An antibody Fv against a cold-shock protein

The target was a cold-shock protein from Alphaproteobacteria, one of a family of small nucleic-acid-binding proteins.

Target sequence: MRQTGTVKFFNNEKGFGFIAPDDGSNDVFVHVSALERSGMSSLVEGARVTFDTEPDKRGKGPKAVDLQPAK

Starting Fv: VH: QVQLVQSGAEVKKPGASVKVSCKASGYTFTSYPIHWVRQAPGQGLEWIGYIIPKYNYAYYNQKFKNRVTMTRDTSTSTAYMELSRLRSEDTAVYYCARDIDGISGPGNAMGIWGQGTTLTVSS VL: DIQMTQSPSSLSASVGDRVTITCKASQSVNRLGKDRLNWYQQKPGKAPKLLIYAASTLQSGVPSRFSGSGSGTDFTLTISPVQAEDFATYYCQQGVSEPSTFGAGTKLELK

Co-folded model of the target and the binder:
């Protein structure tokens, strides 16, 4: 499902971060590999993004994919 | 004093599951990832994955795909690792270890280790 | 995955010796200008103990006779002078890429 949210943080050194969805649902994990596949190099705390979520087969929570900047 | 105390030794049959606990004290449990590492008898160290307690999010080594689950209970400051469909090659000492830096810090070094939990899997 | 190759697999030394242990990564372990290469000491029946992180930074409480050097893919742990309590197995580990991986270990034995 496509969502809009705000980057809560992104740790470049650890290669992951979390996005807070606008609808108040649980924070969504984002791995640096998803940024790379989306043509992005990093995320800035407070930045607005749109993204899809999918099950993370390596983890137990949903992960963000197909990220794009938003207003 | 920062400390990780693990649950006691386990003996299991092939096909069973085991759940190892790791109780943290002396620091803010939710601020640091917890890694799980195992060591088979006479062998080196093998990374299993980590959990981020604040977000209840675990990241697993692909080798343990579909057999490992990491959870935690923030009210007791305890991390858990469950390994299912046990095989004899899962016989090992299982360690939990705290990341040296918090979720915002620079590294993935393991600065504080639990004492280890011995798992024996035998028919 | 990044493979970590340690050498030697074992060595013998006397108290007072200078000992070097090498670790080679199959890919660079540098991210954002820092080498994510860590060294651990393990004694029989005990958990590993962190000695060095970020290639050369000494963990708190670790004696200064331990030092780390190297960059990119090639790293060295040096113990000088070796003390009686240093006979143990030493592991390198990369913390740059998942899965985190360890070298096979180097056993330091009393000659």
């Amino acid at each position: 499902m496509r969502q809009t949210g705000t980057v809560k943080f992104f740790n470049n050194e650890k290669g992951f971060g979390f996005i807070a969805p606008d609808d108040g649902s649980n924070d969504v994990f984002v791995h640096v590999s998803a940024l790379e596949r989306s043509g992005m190099s990093s995320l800035v705390e407070g930045a607005r993004v749109t993204f899809d979520t999918e099950p993370d087969k390596r983890g137990k929570g949903p992960k963000a994919v197909d990220l794009q900047p938003a207003k | 004093q920062v400390q990780l105390v693990q649950s006691g030794a386990e003996v299991k049959k092939p096909g069973a599951s085991v759940k190892v606990s790791c109780k943290a004290s002396g620091y803010t449990f939710t601020s640091y990832p917890i890694h799980w590492v195992r060591q088979a008898p006479g062998q080196g160290l093998e990374w299993i994955g980590y959990i981020i307690p604040k977000y209840n999010y675990a990241y697993y080594n692909q080798k343990f795909k579909n057999r490992v689950t990491m959870t935690r209970d923030t009210s007791t400051s305890t991390a858990y690792m469950e390994l299912s469909r046990l095989r004899s090659e899962d016989t090992a000492v299982y360690y939990c270890a705290r990341d040296i830096d918090g979720i915002s810090g620079p590294g993935n070094a393991m600065g504080i280790w639990g004492q280890g939990t011995t798992l024996t899997v035998s028919s | 995955d990044i493979q970590m190759t340690q050498s030697p697999s074992s060595l013998s030394a006397s108290v007072g010796d200078r000992v070097t242990i090498t670790c080679k990564a199959s890919q660079s372990v540098n991210r954002l200008g820092k080498d994510r290469l860590n060294w651990y000491q393990q004694k029989p029946g005990k958990a590993p103990k962190l000695l060095i992180y970020a290639a050369s930074t000494l963990q708190s409480g670790v004696p200064s006779r331990f030092s780390g050097s190297g960059s990119g893919t090639d790293f060295t742990l040096t113990i000088s002078p070796v003390q009686a309590e240093d006979f143990a197995t030493y592991y390198c580990q990369q913390g740059v890429s998942e899965p985190s991986t360890f070298g096979a270990g180097t056993k330091l034995e009393l000659k």

The site centred on an aromatic face formed by the strand residues Phe9, Phe16, Phe18, Phe29 and His31. Two polar loop segments flanked it, one bearing Asn12, Glu13 and Lys14, the other running from Asp56 to Gly61.

Binder residues carry HC (heavy chain) or LC (light chain), and unprefixed residues belong to the target. Numbering is sequential along each chain. All structures and binding outcomes here were predicted, not measured. Each candidate was built on, and compared with, the best design so far, the incumbent.

1. Under HC N56W, HC P106A and LC R31N, predicted affinity moved downward. LC Arg31 had hydrogen-bonded to the Glu13 backbone and lain against Glu13 and Lys14, HC Pro106 had rested on Glu13, and HC Asn56 had grazed Lys60. The candidate could not be placed reliably. Shorter side chains may have lost their hold around Glu13, or tryptophan may have been too bulky.

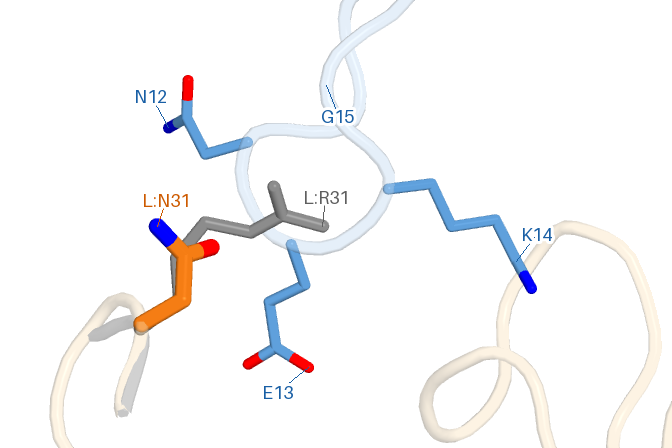
LC R31N overlaid on the earlier pose near Asn12, Glu13 and Lys14, with the old side chain gray, the new one orange and target residues blue. These views use one predicted model apiece and draw its polar contacts as dashes; the text follows the consensus of the predictions, so the two can differ.

2. HC Y57V, HC G102W and LC R36K were flagged as probably looser than the incumbent in prediction. HC Tyr57 had covered Phe18, Phe29 and Gly61 and hydrogen-bonded to Asp56, a double role valine cannot fill. LC Arg36 had formed a salt bridge with Glu13, and HC Gly102 had brushed Lys14. No dependable complex emerged to show which change mattered.

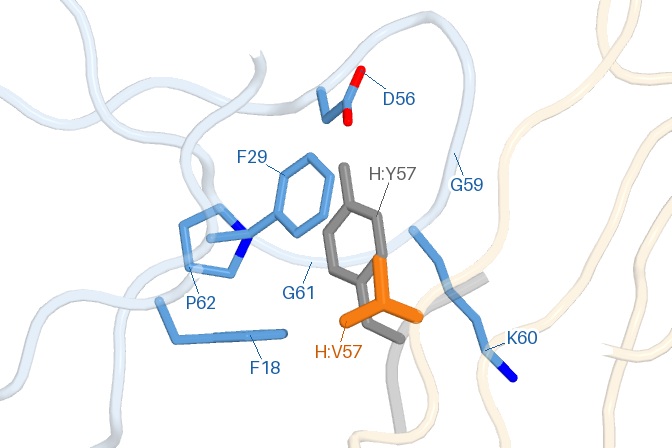
HC Y57V beside Phe18, Phe29 and Asp56.

3. HC Y55I, HC D99W and HC G107K weakened predicted binding. HC Tyr55 had lain against Phe9, Phe18 and Asp27, while Lys14 had been held by a salt bridge from HC Asp99 and a backbone hydrogen bond from HC Gly107. The new arrangement was uncertain, but removing an acid and adding a positive charge plausibly disfavored Lys14.

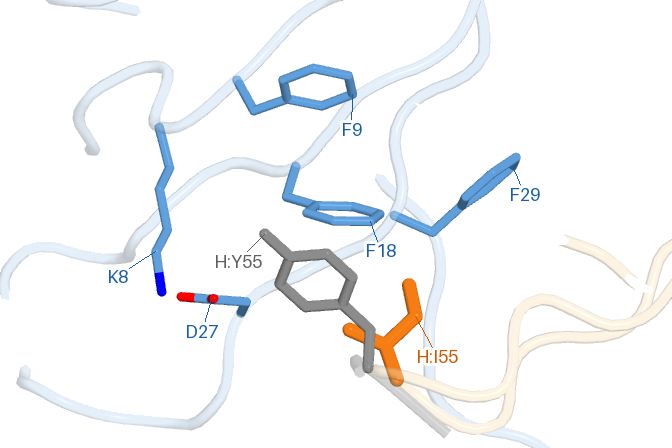
HC Y55I beside Phe9, Phe18 and Asp27.

4. With HC I103L included, the binder was expected to outbind the incumbent. Leucine kept isoleucine's contact with Phe9 and its backbone hydrogen bond to Asn11, and also reached Phe16. Moving the branch one carbon outward apparently fitted the aromatic face better at no cost in size. This candidate became the incumbent.

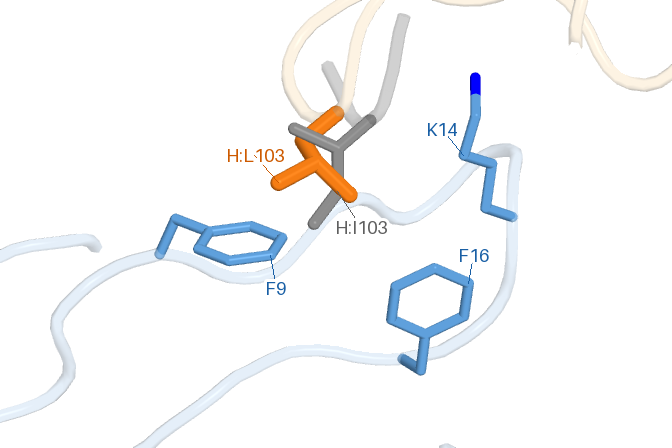
HC I103L with Phe9, Lys14 and Phe16.

5. For HC Y57F, HC L103I and HC G107L, the computed call was worse. The reversion undid the preceding gain, and phenylalanine lacked the hydroxyl through which HC Tyr57 bonded to Asp56. Leucine may also have disturbed the backbone bond from HC Gly107 to Lys14, although no trustworthy pose was available to confirm it.

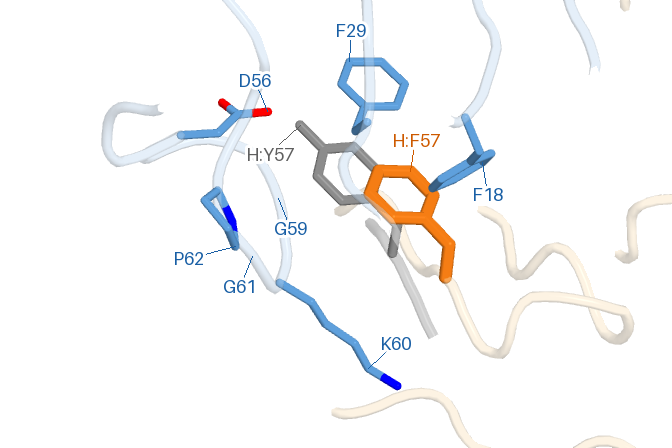
HC Y57F near Phe18, Phe29 and Asp56.

6. Under HC P106Y and LC P99S, predicted affinity moved sharply upward. HC Tyr106 leaned on Glu13 as proline had, while LC Ser99 hydrogen-bonded to Arg58 from a position previously without steady contact. Elsewhere, HC Asp101 gained a salt bridge to Lys14, and LC Arg31 traded its Glu13 backbone bond for a bond to Asn12 and contact with Val32. HC Tyr50 lost its packing against Phe16, as did HC Tyr59 against Phe29. Removing two prolines may have let the loops resettle, and both mutations were carried forward.

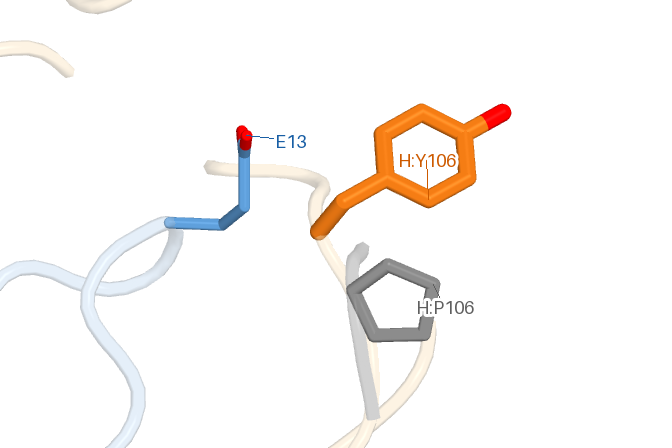
HC P106Y beside Glu13.

7. Prediction flagged HC Y55F, HC D101Y and LC R36K as probably looser than the incumbent. HC Phe55 preserved the contacts with Lys8, Phe9 and Phe18. However, HC Tyr101 only skimmed Lys14, LC Lys36 kept a bond to the Glu13 backbone without the salt bridge, and HC Gly102 lost its backbone bond to Lys14. The two missing charge pairs were the likeliest cause.

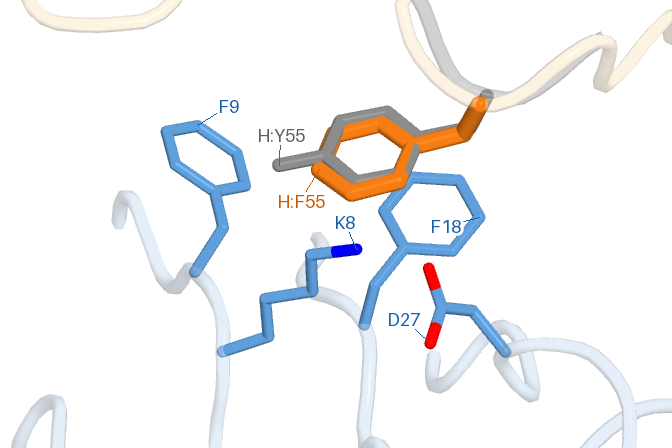
HC Y55F with Lys8, Phe9 and Phe18.

8. HC Y55M, HC I100L and HC N108D greatly weakened modelled binding. Methionine retained tyrosine's partners and added Asp27, HC residue 100 made no lasting contact in either form, and HC Asp108 lost asparagine's faint touch on Glu13 and Lys14. These contacts did not explain so large a fall. Loss of an aromatic ring or repulsion from Glu13 may have contributed.

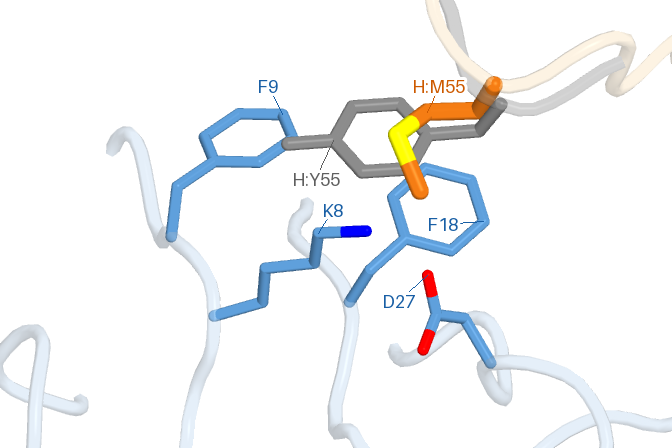
HC Y55M with Lys8, Phe9, Phe18 and Asp27.

9. With HC G105L and HC N108S included, the binder was expected to fall far short of the incumbent. The HC Gly105 backbone had hydrogen-bonded to Asn11, whereas HC Asn108 had only marginal contacts. No reliable pose resulted, perhaps because leucine could not be accommodated where glycine had brought the backbone close to the target.

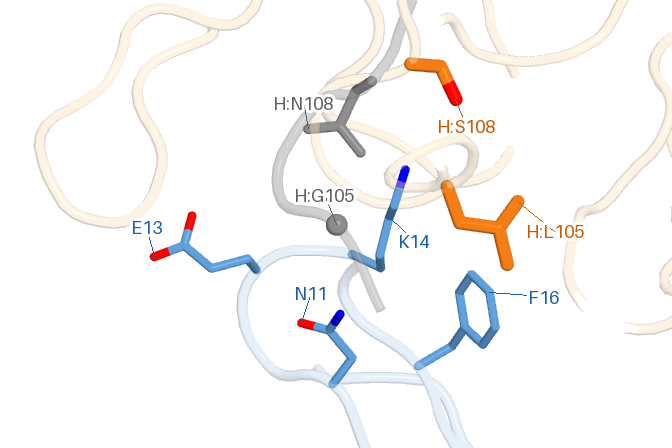
HC G105L and HC N108S overlaid on the earlier pose near Asn11, Glu13 and Lys14.

10. For HC Y57M and HC D99W, the computed call was far worse. The pair removed the ring lying on Phe18 and Phe29, its hydrogen bond to Asp56, and a salt bridge to Lys14. The candidate found no convincing placement, consistent with losing anchors on both sides of the site.

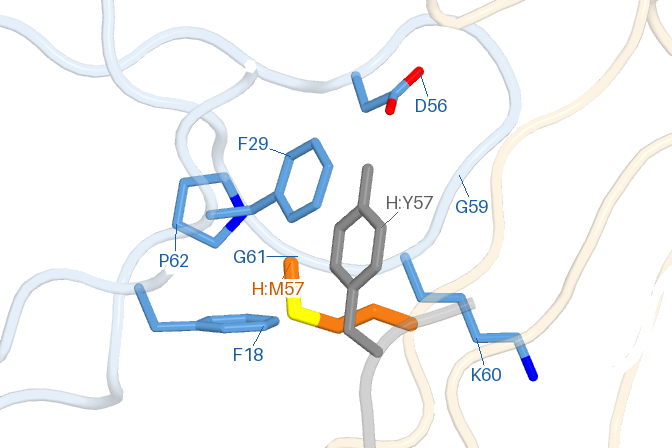
HC Y57M near Phe18, Phe29 and Asp56.

11. Under HC I100L and LC K34R, predicted affinity moved upward. HC residue 100 still had no steady contact, and LC Arg34 formed a salt bridge with Glu13 just as lysine had. The contacts left the gain unexplained, though better packing within the binder was conceivable. Both mutations were kept.

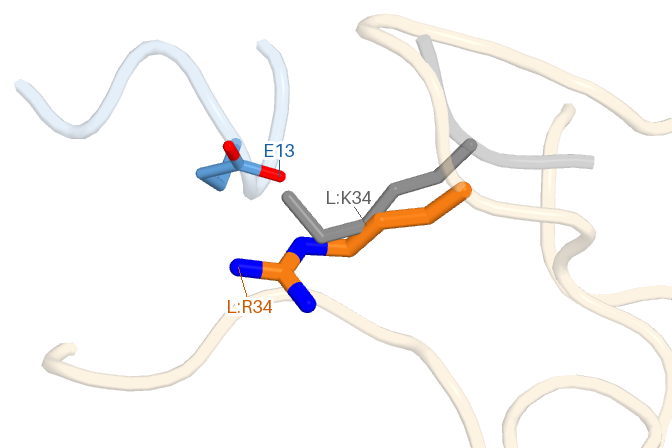
LC K34R beside Glu13.

12. HC P33E, HC S104Y and LC S97Y were flagged in prediction as probably tighter than the incumbent. All three positions had made little or no contact. Now HC Glu33 formed a salt bridge with Lys14, HC Tyr104 met Phe9 and hydrogen-bonded to Glu45, and LC Tyr97 covered His31 and Val32. Hydrogen bonds also appeared from HC Tyr57 to the Gly61 backbone and from LC Glu98 to His31. The wider interface apparently outweighed the salt bridges lost at HC Asp101 and LC Arg34, and all three mutations were retained.

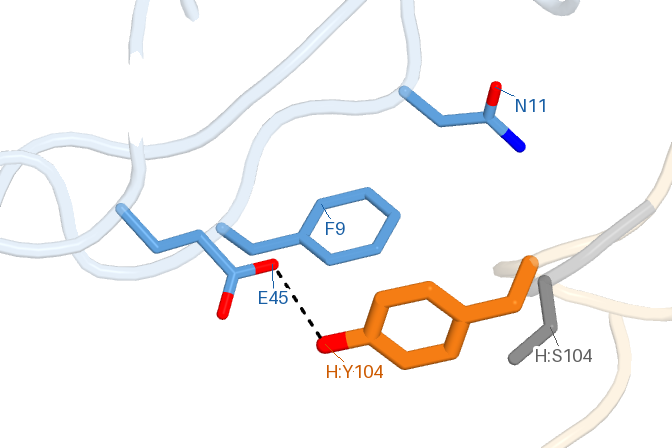
HC S104Y with Phe9, Asn11 and Glu45.

13. HC L103F and LC Y97F weakened predicted binding. Each kept its partners and gained one, Phe18 and Gly15 respectively. Yet HC Tyr55 lost Phe9, and HC Tyr104 lost its bond to Glu45. The larger ring of HC Phe103 may have displaced its neighbours, though the two mutations were not separated.

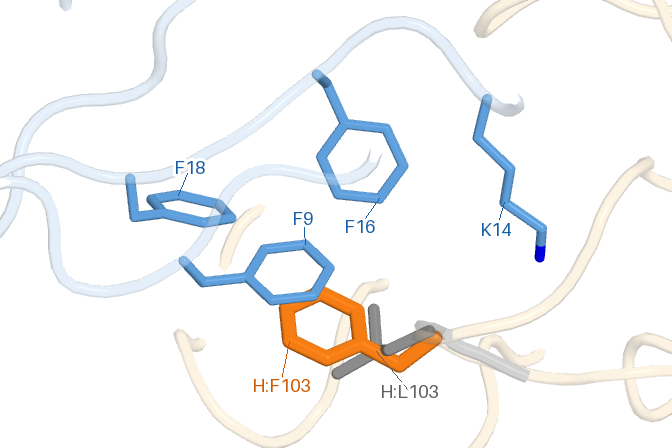
HC L103F among Phe9, Phe16 and Phe18.

14. With HC Y57N and HC G107R included, the binder was expected to underperform the incumbent. HC Asn57 kept only Phe18, giving up Phe29, Gly59 and the bonds to Asp56 and Gly61. HC Arg107 merely grazed Lys14, where glycine had made a backbone bond, and LC Arg31 lost its bonds to Asn12 and Glu13. New polar contacts with Lys60, Lys14 and Glu13 evidently did not compensate.

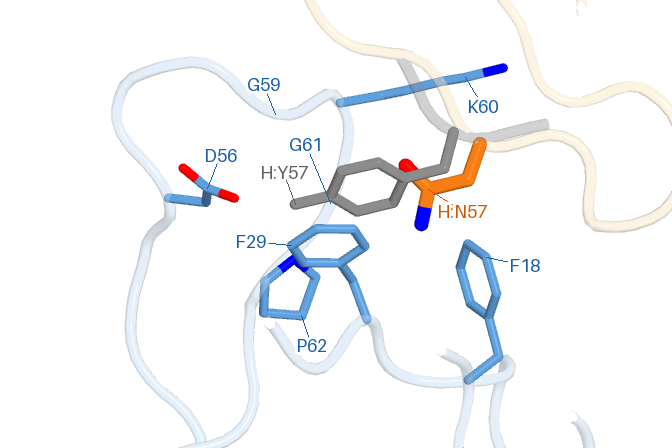
HC Y57N near Phe18, Phe29, Asp56 and Gly61.

15. For HC Y50F and LC S99T, the computed call was no appreciable difference. HC Phe50 lost tyrosine's slight touch on Phe16, and LC Thr99 brushed Arg58 as serine by then did. Conservative changes at these marginal contacts seemed tolerated, and the incumbent stayed.

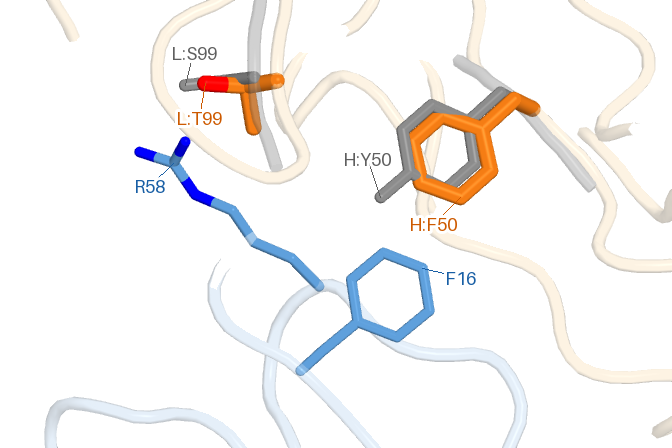
LC S99T and HC Y50F with Arg58 and Phe16.

The best design was candidate 12, predicted to bind far better than the start. It carried HC P33E, I100L, I103L, S104Y and P106Y, together with LC K34R, S97Y and P99S.

Final Fv: VH: QVQLVQSGAEVKKPGASVKVSCKASGYTFTSYEIHWVRQAPGQGLEWIGYIIPKYNYAYYNQKFKNRVTMTRDTSTSTAYMELSRLRSEDTAVYYCARDLDGLYGYGNAMGIWGQGTTLTVSS VL: DIQMTQSPSSLSASVGDRVTITCKASQSVNRLGRDRLNWYQQKPGKAPKLLIYAASTLQSGVPSRFSGSGSGTDFTLTISPVQAEDFATYYCQQGVYESSTFGAGTKLELK

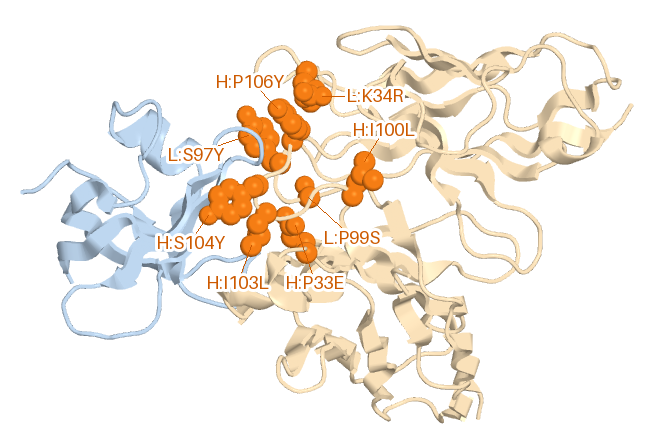
The final complex, with the target pale blue, the binder pale orange and side chains that differ from the start as orange spheres.

On the aromatic face, the predictions favored leucine at HC 103, the only mutation tested alone, and tyrosines at HC 55, HC 57, HC 104 and LC 97. Those at HC 57 and HC 104 combined packing with a hydrogen bond to a target acid. At the flanking loop, they favored complementary charge: HC Glu33 and HC Asp99 for Lys14, and LC Arg36 for Glu13, supported by hydrogen bonds from LC Arg31. Glycines at HC 102, 105 and 107 supplied backbone bonds to Asn11 and Lys14.

The predictions disfavored candidates that enlarged those glycines, replaced HC Tyr55 or HC Tyr57, or exchanged an acid near Lys14 for an aromatic residue, although each such change came with others. Added bulk appeared most useful where it reached uncovered surface without disturbing existing contacts.